Substitutions in a helical minibinder against a putative response regulator

The site on this putative two-component response regulator from Hyphomicrobiales posed a problem of mixed chemistry. Its helices and loops placed greasy side chains among exposed backbone groups and charged residues, many of them basic. A binder had to cover nonpolar surface while giving partners to the polar groups it shielded from water. All structures and binding outcomes here came from computational prediction, not measurement.

Target sequence: MRLKCSVVVGRCLYGGKRDQMQVINLAFFDDHPVLLEGMVGLFSDMDDYNVVAKGCCAAEVVEISLDSGAQAVILDLDMPGDVFEAIRCFRKQKPEVKILIFTASDDIEQAVKALEVGASGYVLKGSRLEDLVLALRSVMKGETYITQQMAARVIMALRNASMQERSDKHSPLSVREQQVVKLLLQGKTNREIAQTLTISEKTVKHYMTVLMQKLHVRNRVEVVLAAQRNMALEHQHFLS

Starting binder: SGLSDDEQRALFKRLLLEGLPEFEQQVFDAVDALYDARDDDVSDEEFEEEKAQAVHRLVNPFLTDVVARFRRLIA

Backbone model:
């Protein structure tokens, strides 16, 4: 039973700041009916949102959302039709409307492509509802939002696409770890590595521990030997 | 704009790569600071989460700037 008790305690009411919040018109697209209706219901119960459209395929994204008054469109990538082309087409016609991807796909190439064609954010369906709401608020401020689990990987995939393919595909090591290995192979001490990279010796020791774990070795000498083997493999791949 | 889809993809990639060195330096500095400040009683799992959060706070602003510049150029 919801009564009029909220007025008695002042302006800090259910969910907080109603007199300073703008209601955001949303459209939802997903071809999983239970999820779609569940998400529509959840957002419809929130005072900050108004669900003005829904659908289940790429064609409906453009056909339904253009005149709906939606300020944000939340859509899955795994729907019938060419969702990326729908995003591109919709962005061309309504560039002010924010497109937020909400999908089970953790494919880095799909995340990059979504941003390229006009999406403002990319959130994994395994995320909490609070994370989706945070992403939505970020994109409404004009920001780009990538789910935390993918953020660093998206950047690395773009860097790798611009570099020669073999070094990045064969190396489990981060860029910083590779820098440490290169100096180690030159015979540098931890202090010299620290000086060259402008980091502390403590930090170099942490990288040595990470290197031993990733290369499945027990000590510094074995790191050197494993790294030399990996360089030989990269050189052979380059020549082939 | 008059750019084809392939040309737009190439432009987006170029803008990302142009900004990447400064962004990577920011990531190195943030992660190095976390290692230097690490408390002995922070578990490996907690520390990995701290690193992931620090990187996340840098990635989204970087992408925001790149996407904004890209959209302005193809407008």
């Amino acid at each position: 039973m919801r009564l009029k008790c909220s007025v008695v305690v002042g302006r800090c009411l259910y969910g907080g700041k109603r007199d300073q919040m703008q209601v955001i018109n949303l459209a939802f697209f997903d071809d999983h009916p239970v999820l779609l209706e569940g998400m529509v219901g959840l957002f419809s119960d929130m005072d900050d949102y108004n669900v003005v459209a829904k659908g289940c395929c790429a064609a409906e994204v453009v056909e339904i959302s253009l005149d709906s008054g939606a300020q944000a469109v939340i859509l899955d990538l795994d729907m019938p039709g060419d969702v990326f082309e729908a995003i591109r087409c919709f962005r061309k016609q309504k560039p002010e409307v924010k497109i937020l991807i909400f999908t089970a796909s953790d494919d880095i190439e799909q995340a990059v492509k979504a941003l390229e064609v006009g999406a403002s954010g990319y959130v994994l369906k395994g995320s909490r509802l609070e994370d989706l709401v945070l992403a939505l608020r970020s994109v409404m401020k004009g920001e780009t939002y990538i789910t935390q689990q993918m953020a660093a990987r998206v950047i690395m995939a773009l860097r790798n696409a611009s570099m020669q393919e073999r070094s990045d595909k064969h190396s489990p090591l981060s860029v910083r770890e590779q820098q440490v290995v290169k100096l180690l192979l030159q015979g540098k001490t931890n202090r010299e590595i620290a000086q060259t990279l402008t980091i502390s010796e403590k930090t170099v020791k942490h990288y040595m521990t990470v290197l031993m774990q990733k290369l499945h070795v027990r000590n510094r000498v074995e790191v050197v030997l494993a790294a030399q083997r990996n360089m030989a493999l990269e050189h052979q791949h380059f020549l082939s | 704009s008059g750019l084809s889809d392939d040309e737009q993809r190439a432009l987006f990639k170029r803008l990302l790569l142009e900004g990447l060195p400064e962004f990577e330096q920011q990531v190195f500095d943030a992660v190095d600071a976390l290692y230097d400040a690490r408390d002995d009683d922070v578990s490996d799992e907690e520390f990995e989460e701290e690193k992931a959060q620090a990187v996340h706070r840098l990635v989204n602003p970087f992408l925001t700037d790149v996407v904004a510049r890209f959209r302005r150029l193809i407008a």

The binder had 75 residues and met the target with two helices; every residue named with a higher number belongs to the target. Each variant was compared with the parent, the best design up to that point.

With D5P/D36E/A68R in place, the binder was predicted to bind the target better, and this variant became the parent. In helix 1, P5 gave up the salt bridge from D5 to target R88. D36 had made a backbone hydrogen bond to K202, whereas the longer E36 hydrogen-bonded to S200 and T203, whose hydroxyls suit a carboxylate. In helix 2, A68 had lacked a steady contact, but R68 reached the backbone of target G142. The new hydrogen bonds may have helped, though no single substitution could be credited.

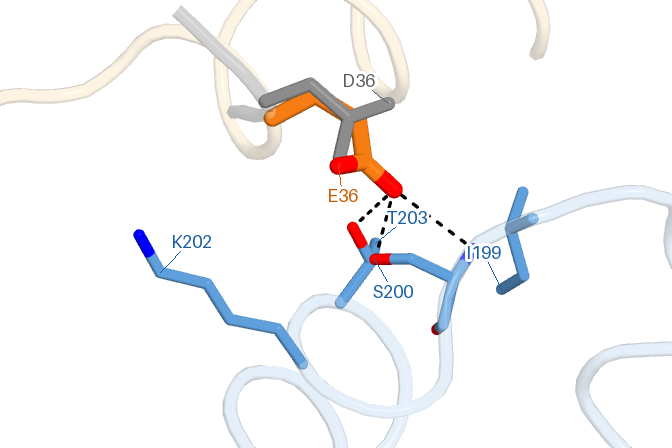
D36E beside target I199, S200, K202 and T203, with the old side chain in gray, the new one in orange and target residues in blue. Each close-up shows one of several predicted models, with close polar atoms joined by dashes; the text counts only contacts that most of the models share.

F12Q against the parent gave a large predicted advantage to the parent. In helix 1, F12 had rested on target V112, L115 and E116, while Q12 held no steady contact. A polar amide probably could not replace a broad nonpolar ring on this patch.

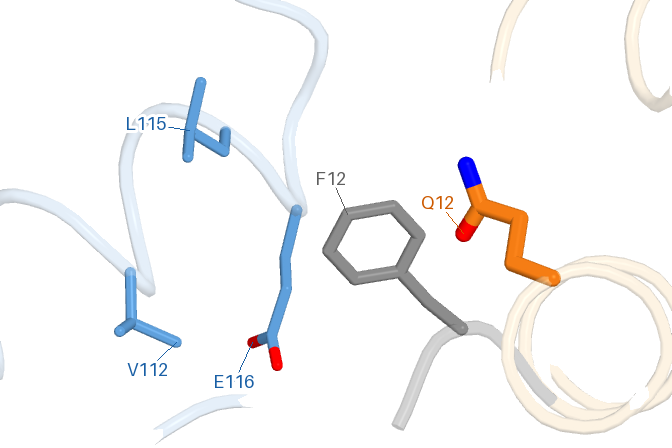
F12Q beside target V112, L115 and E116.

D32E was a probable wash for predicted binding, and the parent was kept. D32, in helix 1, had formed a salt bridge with target R176, packed against I199 and hydrogen-bonded to Y207. E32 lost the first two interactions but kept the bond to Y207 and packed against that residue. Binder Y35 also gained a backbone hydrogen bond to T203, so the changes may have offset one another.

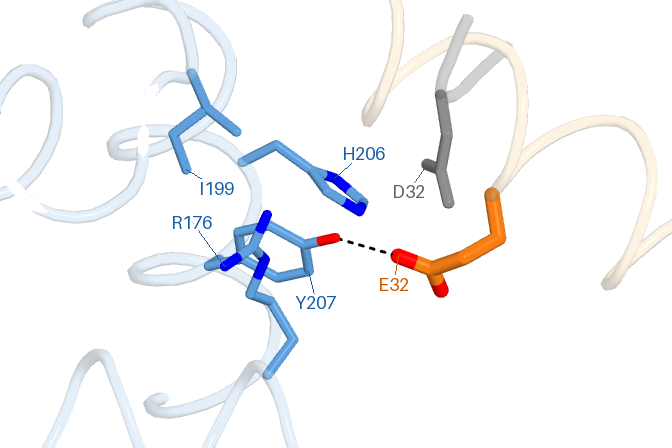
D32E beside target R176, I199, H206 and Y207.

Predicted affinity decreased following R9L/L16A/H56E, which was discarded. In helix 1, L9 still touched target E116 without placing a positive charge near K113, and A16 still touched L158. In helix 2, H56 had lain against Y145, T147 and Q148 and hydrogen-bonded to the backbone of I146; E56 kept only the Q148 contact. The binder also shifted on the target. Losing the histidine's fit was a plausible cause, but the three effects could not be separated.

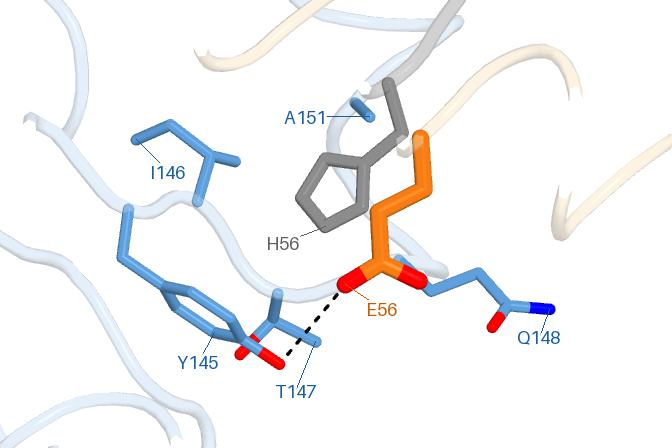
H56E beside target Y145, I146, T147, Q148 and A151.

Carrying V31I/L63K/T64Y, the binder was expected to bind far worse, and the parent stood. The variant could not be placed on the target with confidence, so only the old contacts offered clues. V31 had merely grazed target Y207. In helix 2, L63 had packed against T144 and I146, while T64 lay against E143 and hydrogen-bonded to the T144 backbone. A charge at a nonpolar contact, or a bulky ring replacing a small hydrogen-bonding residue, could each have disrupted this fit.

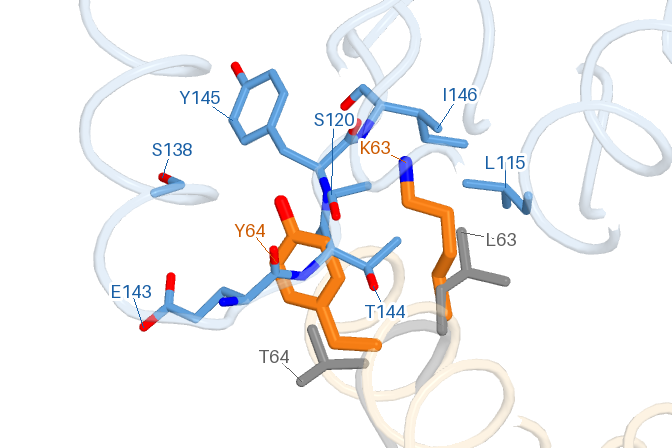
L63K/T64Y laid onto the parent's pose, near target L115, E143, T144, Y145 and I146.

In the comparison of F28A with the parent, the predicted advantage went to the variant, which became the new parent. F28, in helix 1, had touched target V175, R176 and Q179, while A28 touched only R176. However, neighboring binder D29 gained a salt bridge to R176, R9 gained one to E116, and E24 packed against R159. Removing the ring may have let the helix settle closer to its charged partners.

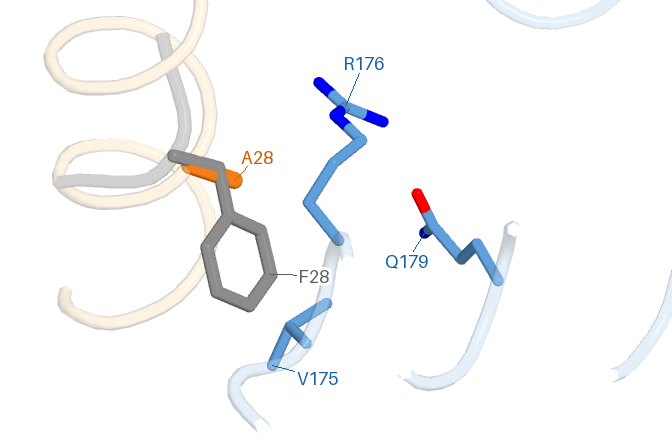
F28A beside target V175, R176 and Q179.

R9L alone was a probable improvement in modelled binding and was carried forward. R9 had formed a salt bridge with target E116, but also sat near the positive charges of R88 and K113. Leucine kept the packing against K113 and E116, whose side chains have nonpolar stems. Relief from repulsion apparently outweighed the lost salt bridge. The same substitution had appeared in the discarded R9L/L16A/H56E, suggesting that its companions caused that decline, although the parent had since changed.

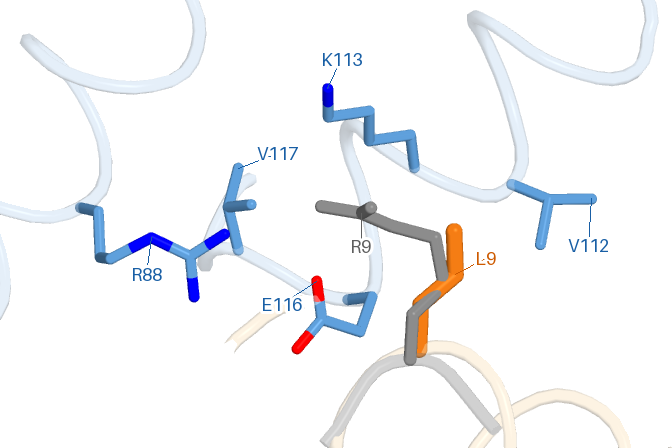
R9L beside target R88, V112, K113, E116 and V117.

After F12Y/L17F/A28V, computed affinity fell far below that of the parent, which was retained. Y12 kept target V112 and E116 but lost L115. L17 had packed against L158 and S162, whereas F17 only brushed S162. V28 added a contact with V175, but binder D29 lost its salt bridge to R176. All three substitutions added bulk to helix 1, and any of them might have spoiled its seating.

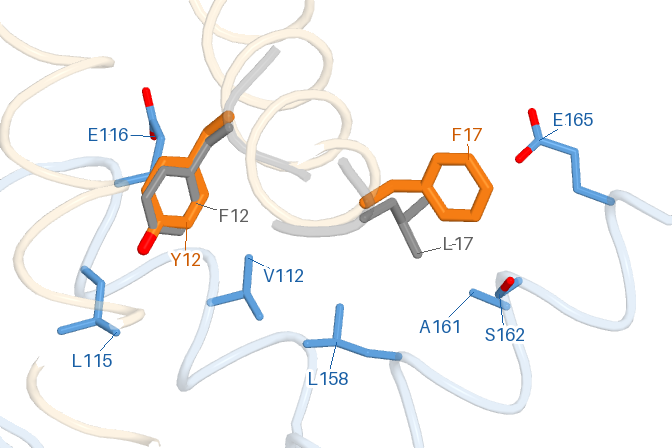
F12Y/L17F beside target V112, L115, E116, L158 and S162.

With L20S, the binder was predicted to bind about as well as before, and leucine was kept. Both side chains touched target L158 from helix 1, and serine added a hydrogen bond to S162. That bond may have compensated for lost packing, as binder L16 and L17 both came away from L158.

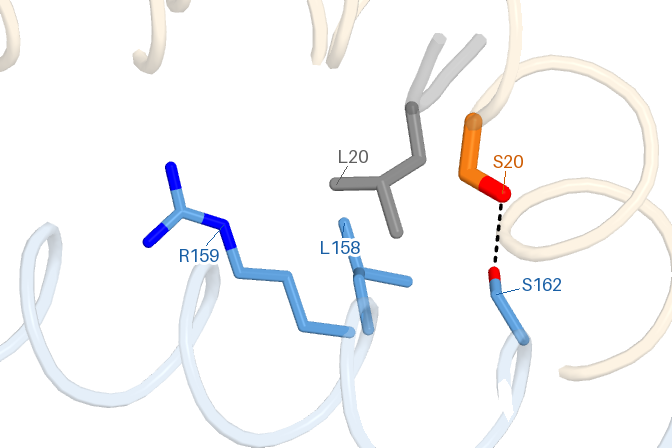
L20S beside target L158, R159 and S162.

Between E24Y and the parent, the prediction favored the parent. E24, in helix 1, had packed against target R159 and V175 and formed a salt bridge with R159. Y24 packed against I155 and R159 and hydrogen-bonded to their backbones. These new contacts apparently did not make up for losing the opposite charge beside the arginine.

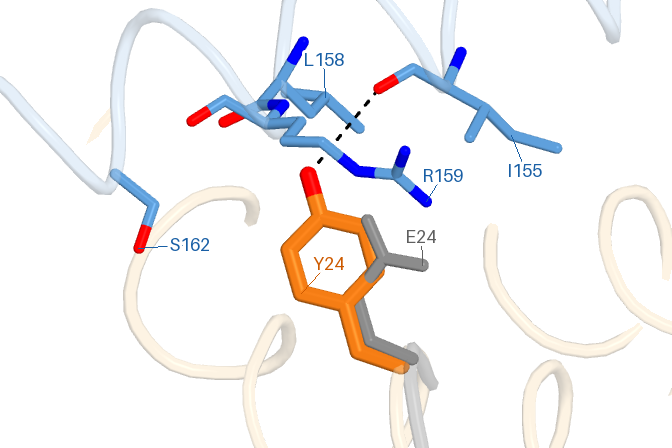
E24Y beside target I155, L158, R159 and S162, with the old binder laid onto the new pose.

L17K/A28Q/E36Q was a probable impairment to predicted binding and was dropped. K17 traded packing on target L158 and S162 for a salt bridge with E165. Q28 lost the alanine's contact with R176, and binder D29 again lost its bridge to that arginine. Q36, though nearly the shape of glutamate, held none of the contacts with I199, S200 and T203. This hinted that the charge at position 36 mattered, without isolating it.

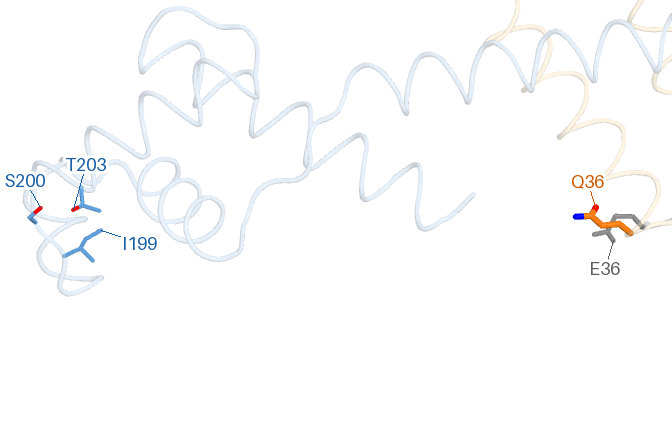
E36Q beside target I199, S200 and T203.

Modelled affinity decreased with E24R/D29E/E36L, leaving the parent in place. R24 put a positive charge where glutamate had paired with target R159, and only grazed S162. E29 kept its charge but no longer bridged to R176, and binder D32 lost its bridge to R176 too. The nonpolar side chain of L36 could not hydrogen-bond to S200 or T203. Several polar links along helix 1 vanished together, so their individual costs were unknown.

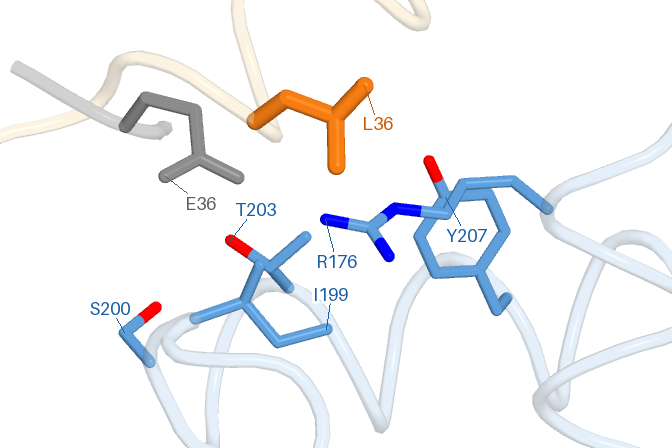
E36L beside target R176, I199, S200, T203 and Y207.

Given L16R, the binder was expected to bind worse, and the substitution was not kept. Arginine still packed against target L158, as leucine had. The losses lay earlier in helix 1, where binder K13 left E109 and V112, and L9 left K113. A long, charged side chain may have unsettled these neighbors, but its own contact did not explain the result.

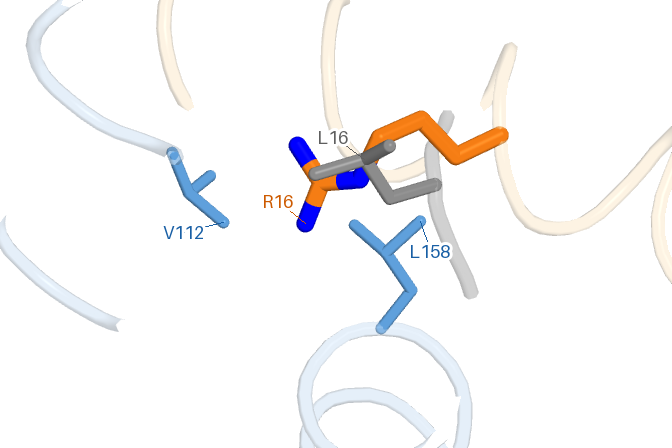
L16R beside target V112 and L158.

P5D against the parent was a predicted tie, so proline stayed. P5 had scarcely touched target R88, and the restored aspartate regained the salt bridge but also lay near the negative E85. Attraction and repulsion may have canceled. The tie suggested that D5P had contributed little to the gain from D5P/D36E/A68R.

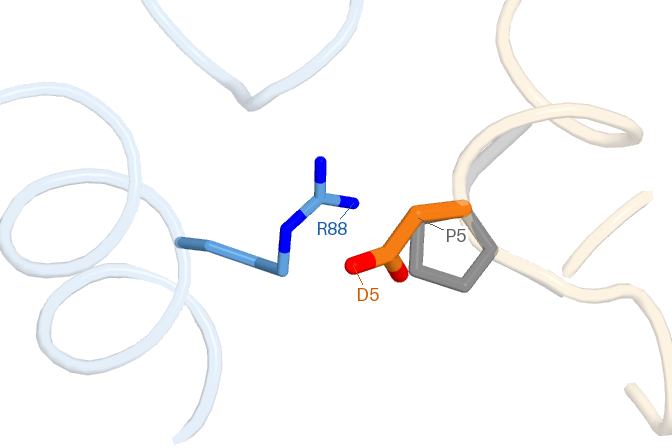
P5D beside target R88.

R71Q was a probable wash in computed binding and was not adopted. R71, near the end of helix 2, had sat close to the like charge of target R91, which Q71 only brushed. Removing this repulsion brought no evident benefit, perhaps because water already screened the charges at the edge of the interface.

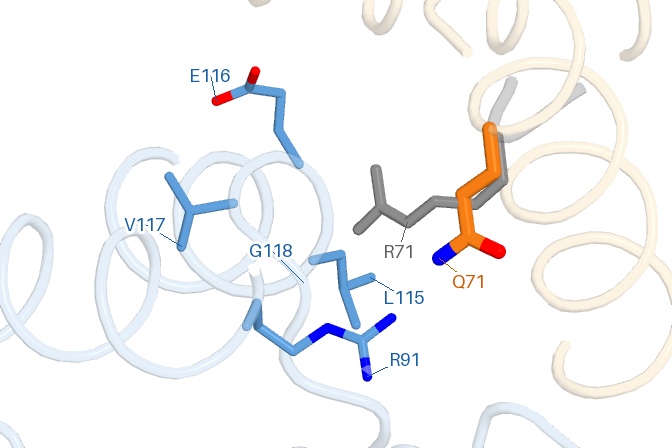
R71Q beside target R91, L115, E116, V117 and G118.

The best design overall carried D5P/R9L/F28A/D36E/A68R. It had a confidently modelled interface and was predicted to bind far better than the starting binder.

Final binder: SGLSPDEQLALFKRLLLEGLPEFEQQVADAVDALYEARDDDVSDEEFEEEKAQAVHRLVNPFLTDVVRRFRRLIA

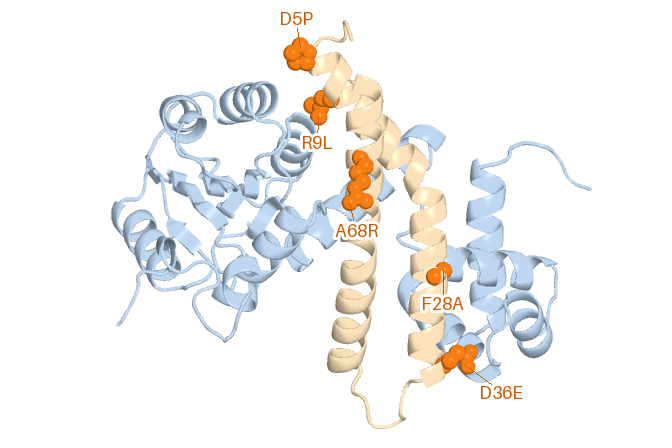
The final complex, with the target in pale blue, the binder in pale orange and side chains that differ from the start as orange spheres.

Taken together, the predictions favored nonpolar side chains on the first part of helix 1: phenylalanine at binder position 12 against target V112, L115 and E116, leucine at 9 beside K113, and leucine at 16 against L158. Farther along, they favored glutamate at 24 for R159 and a small residue at 28, which appeared to let D29 reach R176. With support only from combined substitutions, they also favored L17, E36 at the target's S200 and T203, and H56, L63, T64 and R68 along the target stretch from G142 to Q148. Positions 5, 20, 32 and 71 tolerated the alternatives tried. The predictions argued against glutamine at 12, arginine at 9 or 16, loss of the acid at 24, and bulk at 28.